The target is glutaredoxin from a Deltaproteobacteria bacterium.

Target sequence: MSIFRRLFASRPSGPPEDPQDLARRLGVPAPDRRRKLVLYKFDSCPYCRRVLRTLDELAVEVDLRDTLQDRHHGTALFELTGRTQVPCLVIDGTPLFESSDIVDWLRSYAAHARAA

Starting binder: QSKKEIYYRFAIREYAKFQSLQSNRGELSKKILALLFANSIDIIKDFLDENGLDEDDDDDDDDDDAVKEIKDLLKAFEQYFDFYADALKKR

Modelled complex:
């Protein structure tokens, strides 16, 4: 075995971010398997597609609410946040915007839910 | 590139700008947002109208996914102003 393989093979394959550090950085509840997760989205939004692809890759189940197929979901998002911005992941009632932040949260969630 | 692809990329770019301004300003007035994006919305609507594609129906079997996505982006643009108008009625 080459020295390069030994050096790189010893890197941890755990979650990308510590749940408590992530929660402090994003201002949302920490990744935990008991969280109630709702994602507001519509399929034609490229930022939503990134989050939806991540959910599929991680096999994470989330309550999906399409804001264009059902106006009531758009109204609920607007009343909660004052915005129509999607994707929005609602974690125990706390909204998290920005697809990159949502992906980071979901990756940590998937790693810790499985490890627990 | 097809004309539909050009309008799709235009709609995506304008929607991203709209979302950024909505996020950065919080409750930016609908008048300011409407003024900033009125021409963009009209360009998208005119494209749909000129091609007989502007009906807001449940016909999801369009032959071109780009048209469906343009319509969806236009609906998302307009949803903000509809919900904001509804909120103002309750003041």
């Amino acid at each position: 075995m080459s020295i390069f393989r030994r050096l790189f093979a010893s890197r941890p394959s755990g979650p990308p971010e510590d749940p408590q550090d992530l929660a402090r950085r994003l201002g949302v509840p920490a990744p935990d398997r008991r969280r109630k997760l709702v994602l507001y989205k519509f399929d034609s939004c490229p930022y939503c597609r990134r989050v939806l692809r991540t959910l599929d890759e991680l096999a994470v189940e989330v309550d999906l609410r399409d804001t264009l197929q059902d106006r009531h979901h758009g109204t609920a998002l607007f009343e909660l946040t004052g915005r129509t911005q999607v994707p929005c992941l609602v974690i125990d009632g706390t909204p998290l915007f920005e697809s990159s932040d949502i992906v980071d949260w979901l990756r940590s969630y998937a790693a810790h839910a499985r490890a627990a | 590139q097809s004309k539909k692809e050009i309008y799709y990329r235009f709609a995506i770019r304008e929607y991203a700008k709209f979302q950024s301004l909505q996020s950065n300003r919080g409750e930016l007035s609908k008048k300011i947002l409407a003024l900033l994006f009125a021409n963009s919305i009209d360009i998208i609507k005119d494209f749909l109208d000129e091609n007989g594609l502007d009906e807001d129906d449940d016909d999801d079997d369009d032959d071109d996914d780009a048209v469906k996505e343009i319509k969806d982006l236009l609906k998302a643009f307009e949803q903000y102003f509809d919900f904001y108008a509804d909120a103002l009625k309750k003041r």

All structures and binding outcomes here are computed predictions, and none comes from an assay.

Mutant 1 carries A66Y, in a loop of the binder. The starting design has no reliable docked position, so Ala66 has no assignable partner. What follows for predicted binding is a large enhancement, and this mutant becomes the reference. Tyr66 makes no lasting contact with the target, so any effect is presumably indirect.

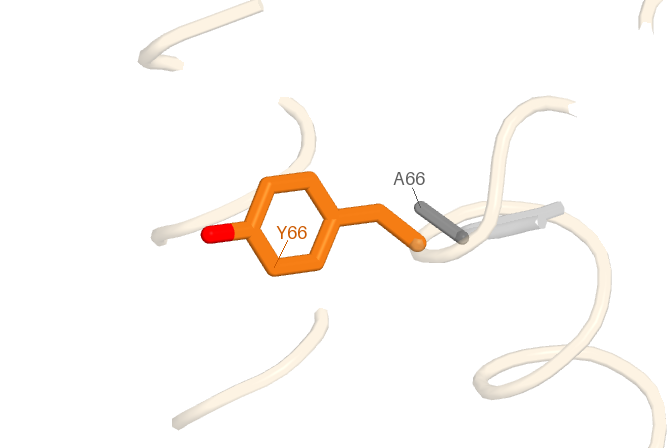
A66Y, with no target residue near enough to draw; in close-ups the old side chain is gray, the new one orange and target residues blue. Only one of the repeated predictions is pictured each time, with dashes for its possible hydrogen bonds; a bond that most other predictions lack is treated as absent in the text.

Mutant 2 carries F83S, in binder helix 3, where Phe83 lies against the target's Arg71, Gly74, Thr75, Phe78 and Thr84. It is probably a far worse binder. The complex no longer has a dependable pose, likely because a small, polar serine cannot cover the patch that the ring buried.

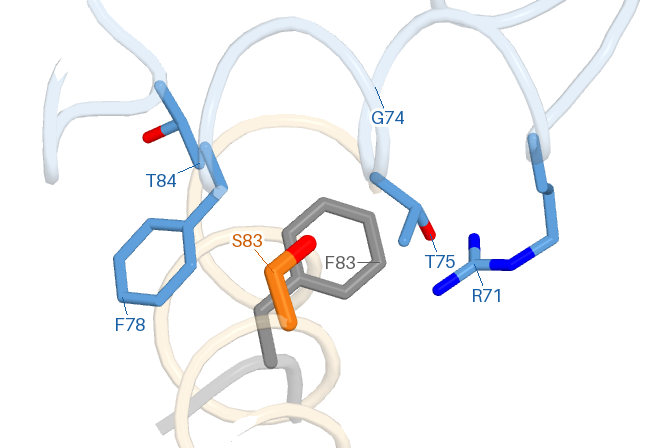
F83S beside the target's Arg71, Gly74, Thr75, Phe78 and Thr84.

Mutant 3 combines Y15D, A16L, E69A and Q79V. In helix 1, Tyr15 and Ala16 rest on the target's Phe42 and Tyr47, respectively. In helix 3, Glu69 touches target Ser44 and pairs with Arg49, while Gln79 hydrogen-bonds to the target backbone at Thr67. For predicted binding, the set is very harmful. No docking can be trusted. Replacing an aromatic ring with a charge may contribute, but the four edits cannot be separated.

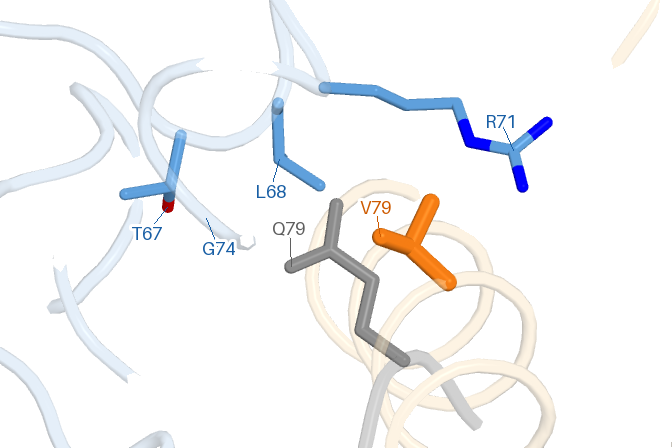
Q79V near the target's Thr67, Leu68, Arg71 and Gly74.

Mutant 4 makes E69Q, L73W, F83Q and A87F, all in helix 3. Glu69 and Phe83 have the partners just described, Leu73 meets target Phe42, and Ala87 grazes target Phe78. This variant binds much worse, probably. Its placement is uncertain. A polar residue at binder position 83 is again a suspect, though the two bulky additions could also crowd the interface.

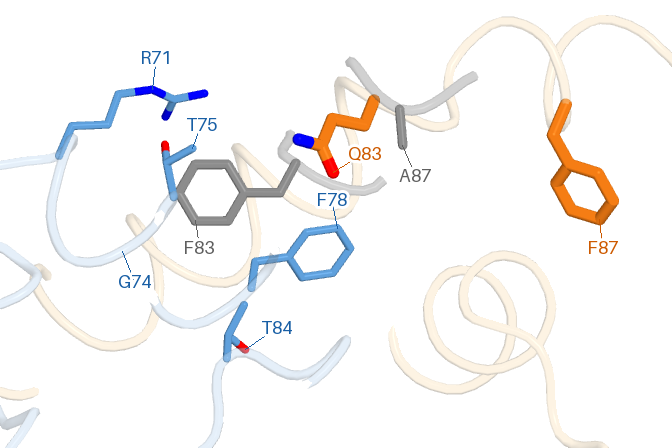
F83Q and A87F, overlaid on the earlier pose, with the target's Arg71, Gly74, Thr75, Phe78 and Thr84.

Mutant 5 carries Y8S, Y15E, S23M and A76S. Binder Tyr15 and Ala76 both contact target Phe42, while Tyr8 brushes the target's Pro46 and Arg49, and Ser23 its Arg83. The edits sharply weaken predicted binding. No convincing pose remains. As in mutant 3, an acid replaces the ring at position 15, plausibly a poor match for a nonpolar surface, although that edit is not isolated.

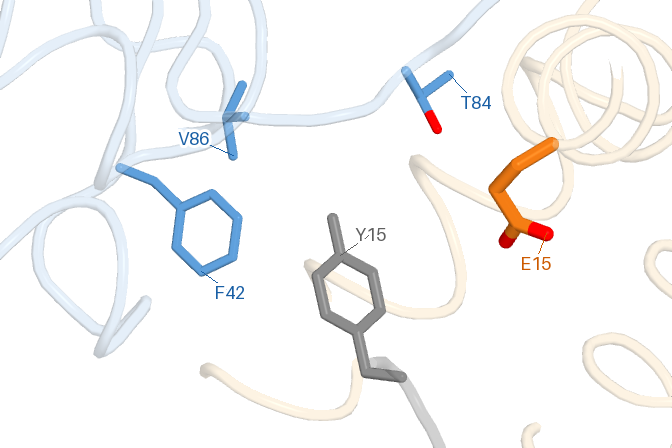
Y15E, overlaid on the earlier pose, with the target's Phe42, Thr84 and Val86.

Mutant 6 brings A16D, Q19N, S23K and F83I. Ala16 sits against target Tyr47, Gln19 touches target Gln85 and bonds to the Val86 backbone, Ser23 skims target Arg83, and Phe83 covers the patch around target Phe78. The prediction flags a large affinity gain, and this is the new reference.

Asp16 now hydrogen-bonds to target Tyr47, Asn19 keeps the Gln85 contact, and Lys23 just reaches the target's Arg83 and Glu98. Ile83 lies on the target's Gly74, Phe78 and Thr84, so an aliphatic side chain can serve there. Binder Tyr15 moves from Phe42 to the target's Cys45 and Tyr47 and takes over the bond to the Val86 backbone. A better-seated helix 1 may explain the gain, but no single edit can claim it.

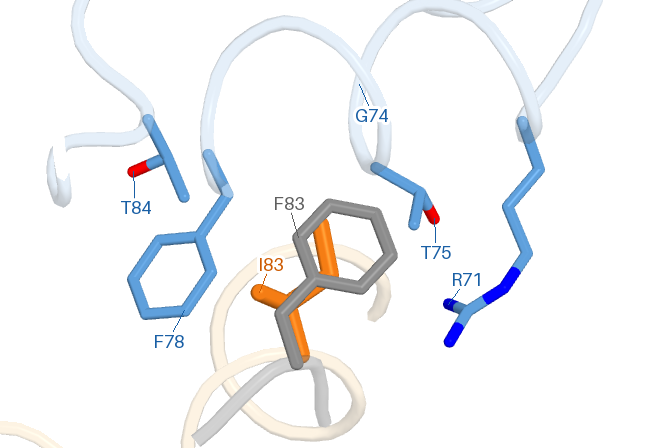
F83I with the target's Arg71, Gly74, Thr75, Phe78 and Thr84.

Mutant 7 pairs R25F with E69H. Binder Arg25, in a loop, bonds to the backbone of target Thr81 while sitting near the like-charged Arg83, and Glu69 lightly touches the target's Ser44 and Arg49. The expected consequence for binding is severe impairment. His69 gains a hydrogen bond to target Ser44, but Phe25 finds no stable partner, and binder Tyr15 slips back to Phe42. That rearrangement may outweigh the new bond.

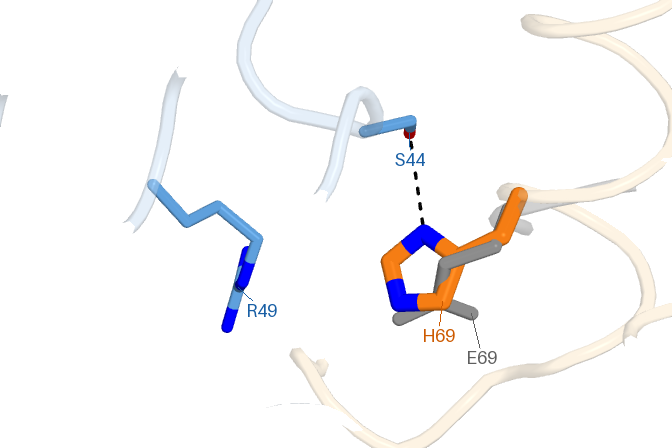
E69H beside the target's Ser44 and Arg49.

Mutant 8 is Y15F alone. Tyr15 lies against the target's Cys45 and Tyr47 and bonds to its Val86 backbone. This is probably a neutral change, and the reference stays. Phe15 loses the bond but contacts the target's Phe42, Cys45 and Tyr47, suggesting that the ring matters more than the hydroxyl.

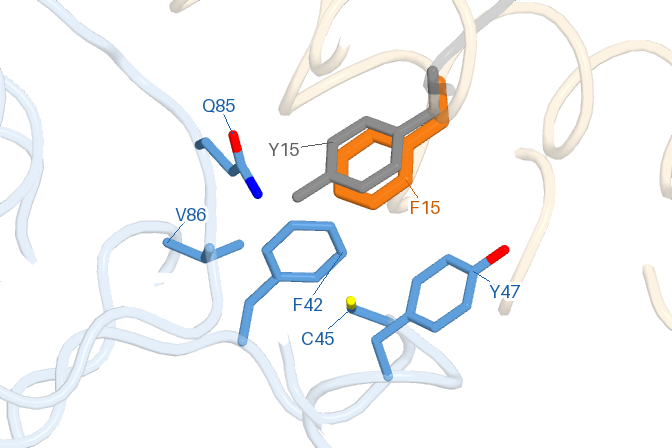
Y15F among the target's Phe42, Cys45, Tyr47, Gln85 and Val86.

Mutant 9 is D86W, at a helix 3 residue that forms a salt bridge with target Arg71. In the model, the edit is strongly harmful to binding. Trp86 lies on the target's Thr75 and Glu79, and binder Tyr15 again retreats to Phe42. Losing the charge pair and accommodating a large ring could each disturb the fit.

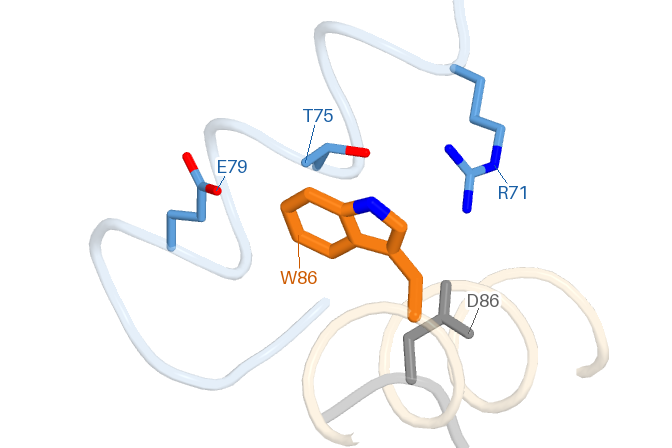
D86W, with the old binder overlaid on the new pose, near the target's Arg71, Thr75 and Glu79.

Mutant 10 carries I83T and Y84T. Both original helix 3 residues press against the target's Phe78 and Thr84, and Ile83 also meets Gly74. The variant probably binds far worse. Neither threonine holds a contact, and the binder docks differently. These two large side chains likely form a hydrophobic anchor that small polar ones cannot replace.

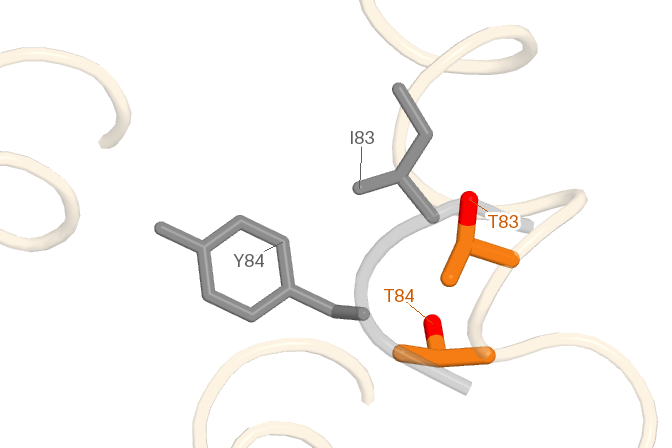
I83T and Y84T, with the old binder overlaid on the new pose and no target residue near enough to draw.

Mutant 11 joins N19Q and Q79L. Asn19 touches target Gln85, and Gln79 bonds to the backbone of target Thr67. Together the edits greatly weaken modelled binding. Leu79 still touches Thr67 but cannot hydrogen-bond. Gln19 reclaims the target's Val86 backbone, while binder Tyr15 loses that bond and its Cys45 and Tyr47 contacts. The longer amide may be displacing the ring.

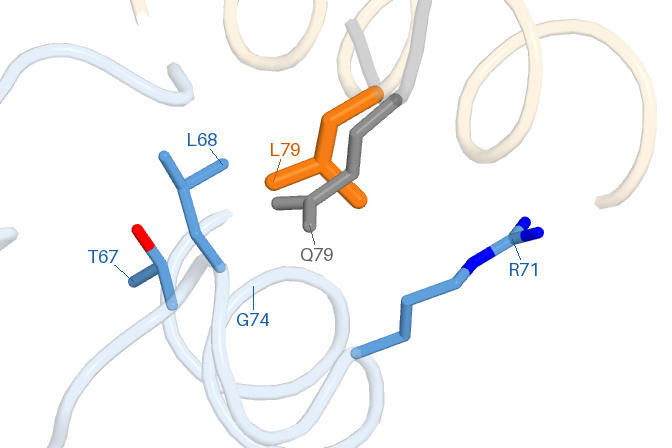
Q79L near the target's Thr67, Leu68, Arg71 and Gly74.

Mutant 12 pairs N19Q with Y80D. Asn19 contacts target Gln85, and Tyr80, in helix 3, leans on target Thr84. The flag here is a predicted affinity loss. Asp80 adds a hydrogen bond to Thr84 and Gln19 keeps Gln85, but binder Tyr15 leaves its site once more. Both N19Q mutants share that shift, which hints that the shorter asparagine fits better, though the new charge may also cost something.

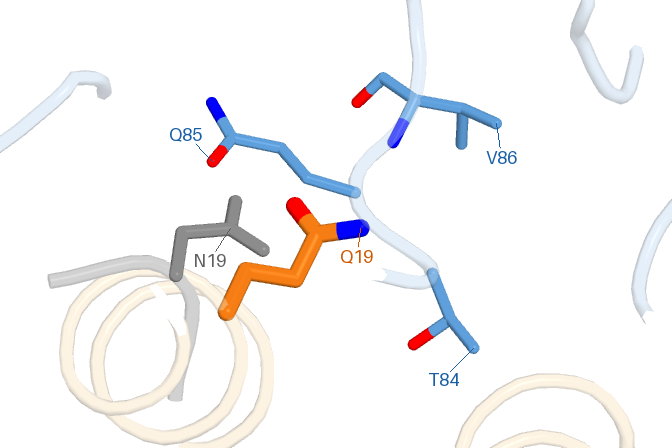
N19Q beside the target's Thr84, Gln85 and Val86.

Mutant 13 makes I12M, Y15F, D72N and Q79T. Binder Ile12 rests on target Pro46, and Tyr15 occupies the site by Cys45 and Tyr47. Asp72 bonds to target Ser44 and touches Leu68, and Gln79 bonds to the Thr67 backbone. A large impairment of binding is computed. Met12 only grazes the target's Pro46 and Tyr47, while Asn72 and Thr79 stay in contact but lose their hydrogen bonds. Since Y15F alone is neutral, the other edits are the likelier cause.

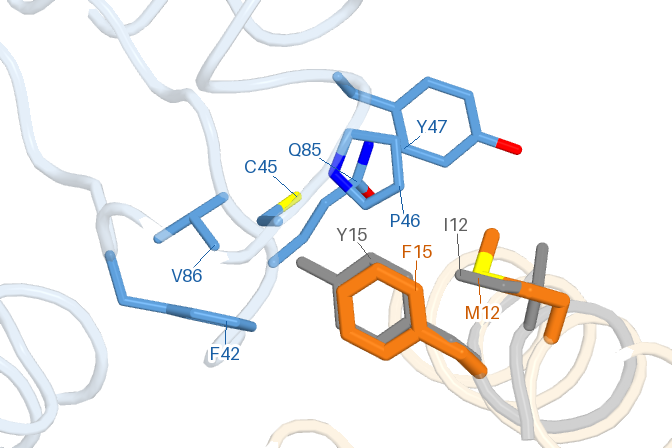
Y15F and I12M with the target's Phe42, Cys45, Pro46, Tyr47, Gln85 and Val86.

Mutant 14 carries S40A and Y80S. Ser40, in binder helix 2, has no regular partner on the target, while Tyr80 touches target Thr84. It is probably a better binder, and it becomes the reference. Ser80 hydrogen-bonds to Thr84, and binder Tyr84 gains a bond to the backbone of target Gly82. A small, neutral residue may let helix 3 settle in. Ala40 makes no lasting contact but could help by stabilizing its helix.

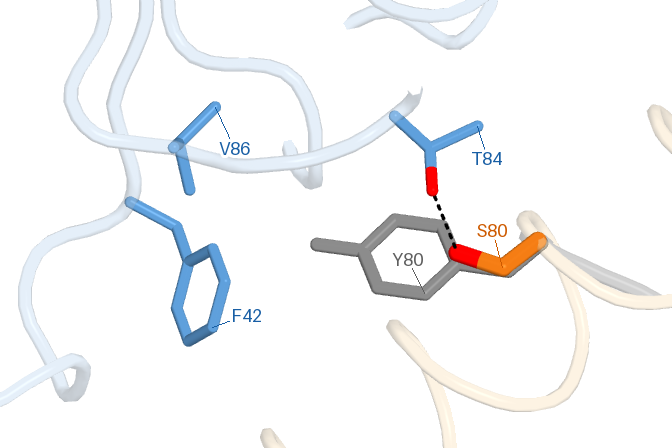
Y80S near the target's Phe42, Thr84 and Val86.

Mutant 15 combines K23R, R25T, A76S and Q79S. In this reference, Lys23 forms a salt bridge with target Glu98, Arg25 and Gln79 bond to the target backbone at Thr81 and Thr67, and Ala76 touches target Phe42. For predicted binding, the set is inconsequential, and it is not kept. Arg23 preserves the salt bridge, though near the like charge of target Arg83, and Ser76 still meets Phe42. Both backbone bonds vanish, so they appear dispensable, or are offset by a new one from binder Gln22 to the backbone of target Gln85.

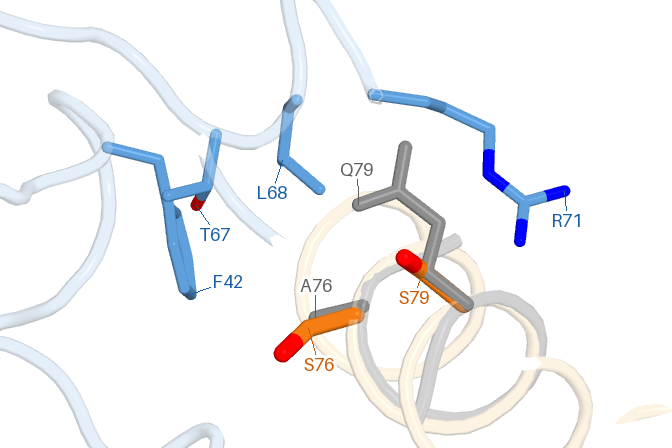
Q79S and A76S with the target's Phe42, Thr67, Leu68 and Arg71.

Mutant 16 carries Q22E, K23M, L73E and A76G. Gln22 touches target Arg83 and bonds to both the backbone and side chain of Thr84, and Lys23 pairs with target Glu98. Leu73 lightly, and Ala76 more firmly, contact target Phe42. This variant is expected to bind much worse. Glu22 keeps its bonds, but Met23 trades the salt bridge for contact with the target's Arg83, Gln85 and Phe97. Gly76 loses Phe42, and Glu73 brings a charge against that ring. Poorer nonpolar cover, the missing charge pair and a glycine within a helix could all contribute.

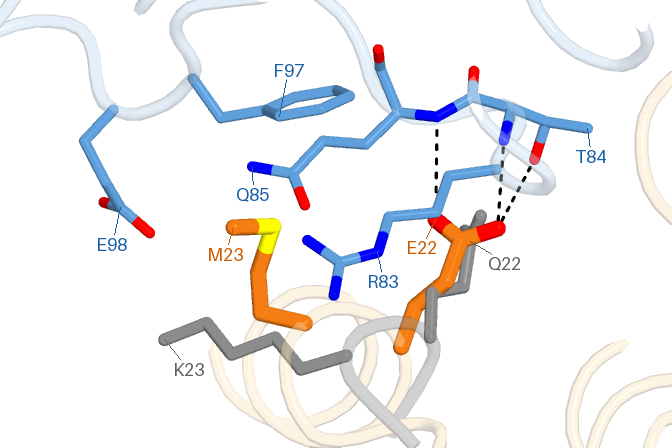
Q22E and K23M with the target's Arg83, Thr84, Gln85, Phe97 and Glu98.

Mutant 17 brings N19S, K23S, K68H and D72Y. Asn19 meets target Gln85, Lys23 pairs with Glu98, and Asp72 bonds to Ser44 and touches Leu68, while binder Lys68 has no consistent partner. The edits weaken binding in the model. Ser19 keeps its contact and His68 makes none, but Ser23 loses the salt bridge and Tyr72 touches Ser44 without bonding. Binder Asp86 also replaces Asp82 as the partner of target Arg71. The lost polar pairings are a plausible cause.

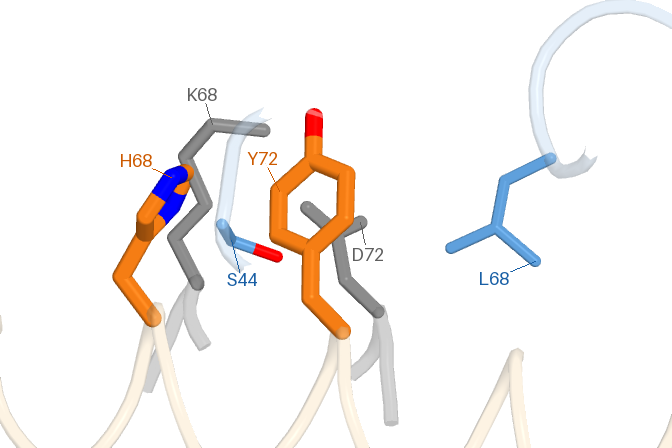
D72Y and K68H near the target's Ser44 and Leu68.

Mutant 18 makes Y15A, N19A, Q22H and K75R. The three helix 1 residues hold the target's Cys45, Tyr47 and the stretch from Arg83 to Val86, while binder Lys75 touches target Leu68 and bonds to its backbone. The prediction flags a large affinity loss. Arg75 retains its bond, but the pose shifts: Ala15 only brushes target Gln85, Ala19 moves to Arg83, and His22 disengages. Binder Ile12 and Asp16 also lose their partners, suggesting that helix 1 has lost its anchors.

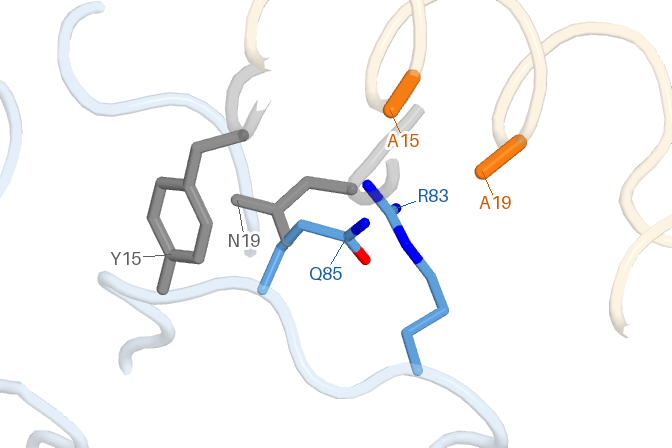
Y15A and N19A, with the old binder overlaid on the new pose, beside the target's Arg83 and Gln85.

The best design overall is mutant 14, which carries A16D, Q19N, S23K, S40A, A66Y, Y80S and F83I. It has a confidently modelled interface and is predicted to bind far better than the start.

Final binder: QSKKEIYYRFAIREYDKFNSLQKNRGELSKKILALLFANAIDIIKDFLDENGLDEDDDDDDDDDDYVKEIKDLLKAFEQSFDIYADALKKR

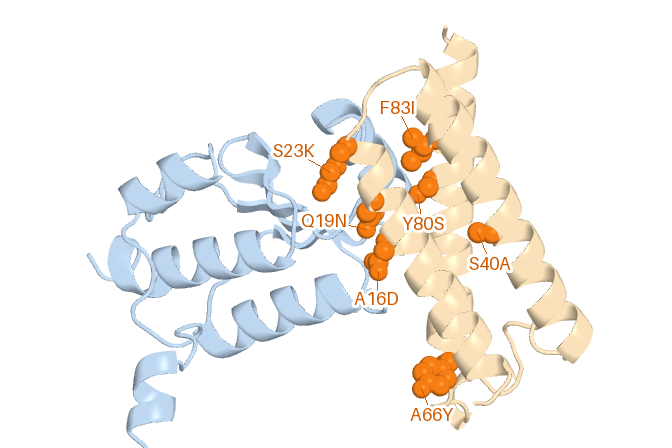
The final complex, with the target pale blue, the binder pale orange and side chains that differ from the start as orange spheres.

The predictions favor a binder that grips this target with helices 1 and 3, each carrying a nonpolar anchor. Helix 1 wants an aromatic ring, tyrosine or phenylalanine, at position 15 against the target's Cys45 and Tyr47. Helix 3 wants large hydrophobic side chains at 83 and 84 over the target's Phe78 and Thr84, with a small residue at 76 against Phe42.

Polar partners surround these anchors, though most are tested only in combination. Binder Asp16 pairs with target Tyr47, Asn19 with Gln85, Gln22 and Ser80 with Thr84, a positive residue at 23 with Glu98, Asp72 with Ser44, and an aspartate at 82 or 86 with Arg71. Tyr66 is worth keeping, although no contact explains its benefit.

The models disfavor small or polar replacements at binder position 83, acids or alanine at 15, tryptophan at 86, and edits that draw Tyr15 away from the target's Cys45 and Tyr47. A new local contact does not ensure better predicted binding when an anchor elsewhere comes loose.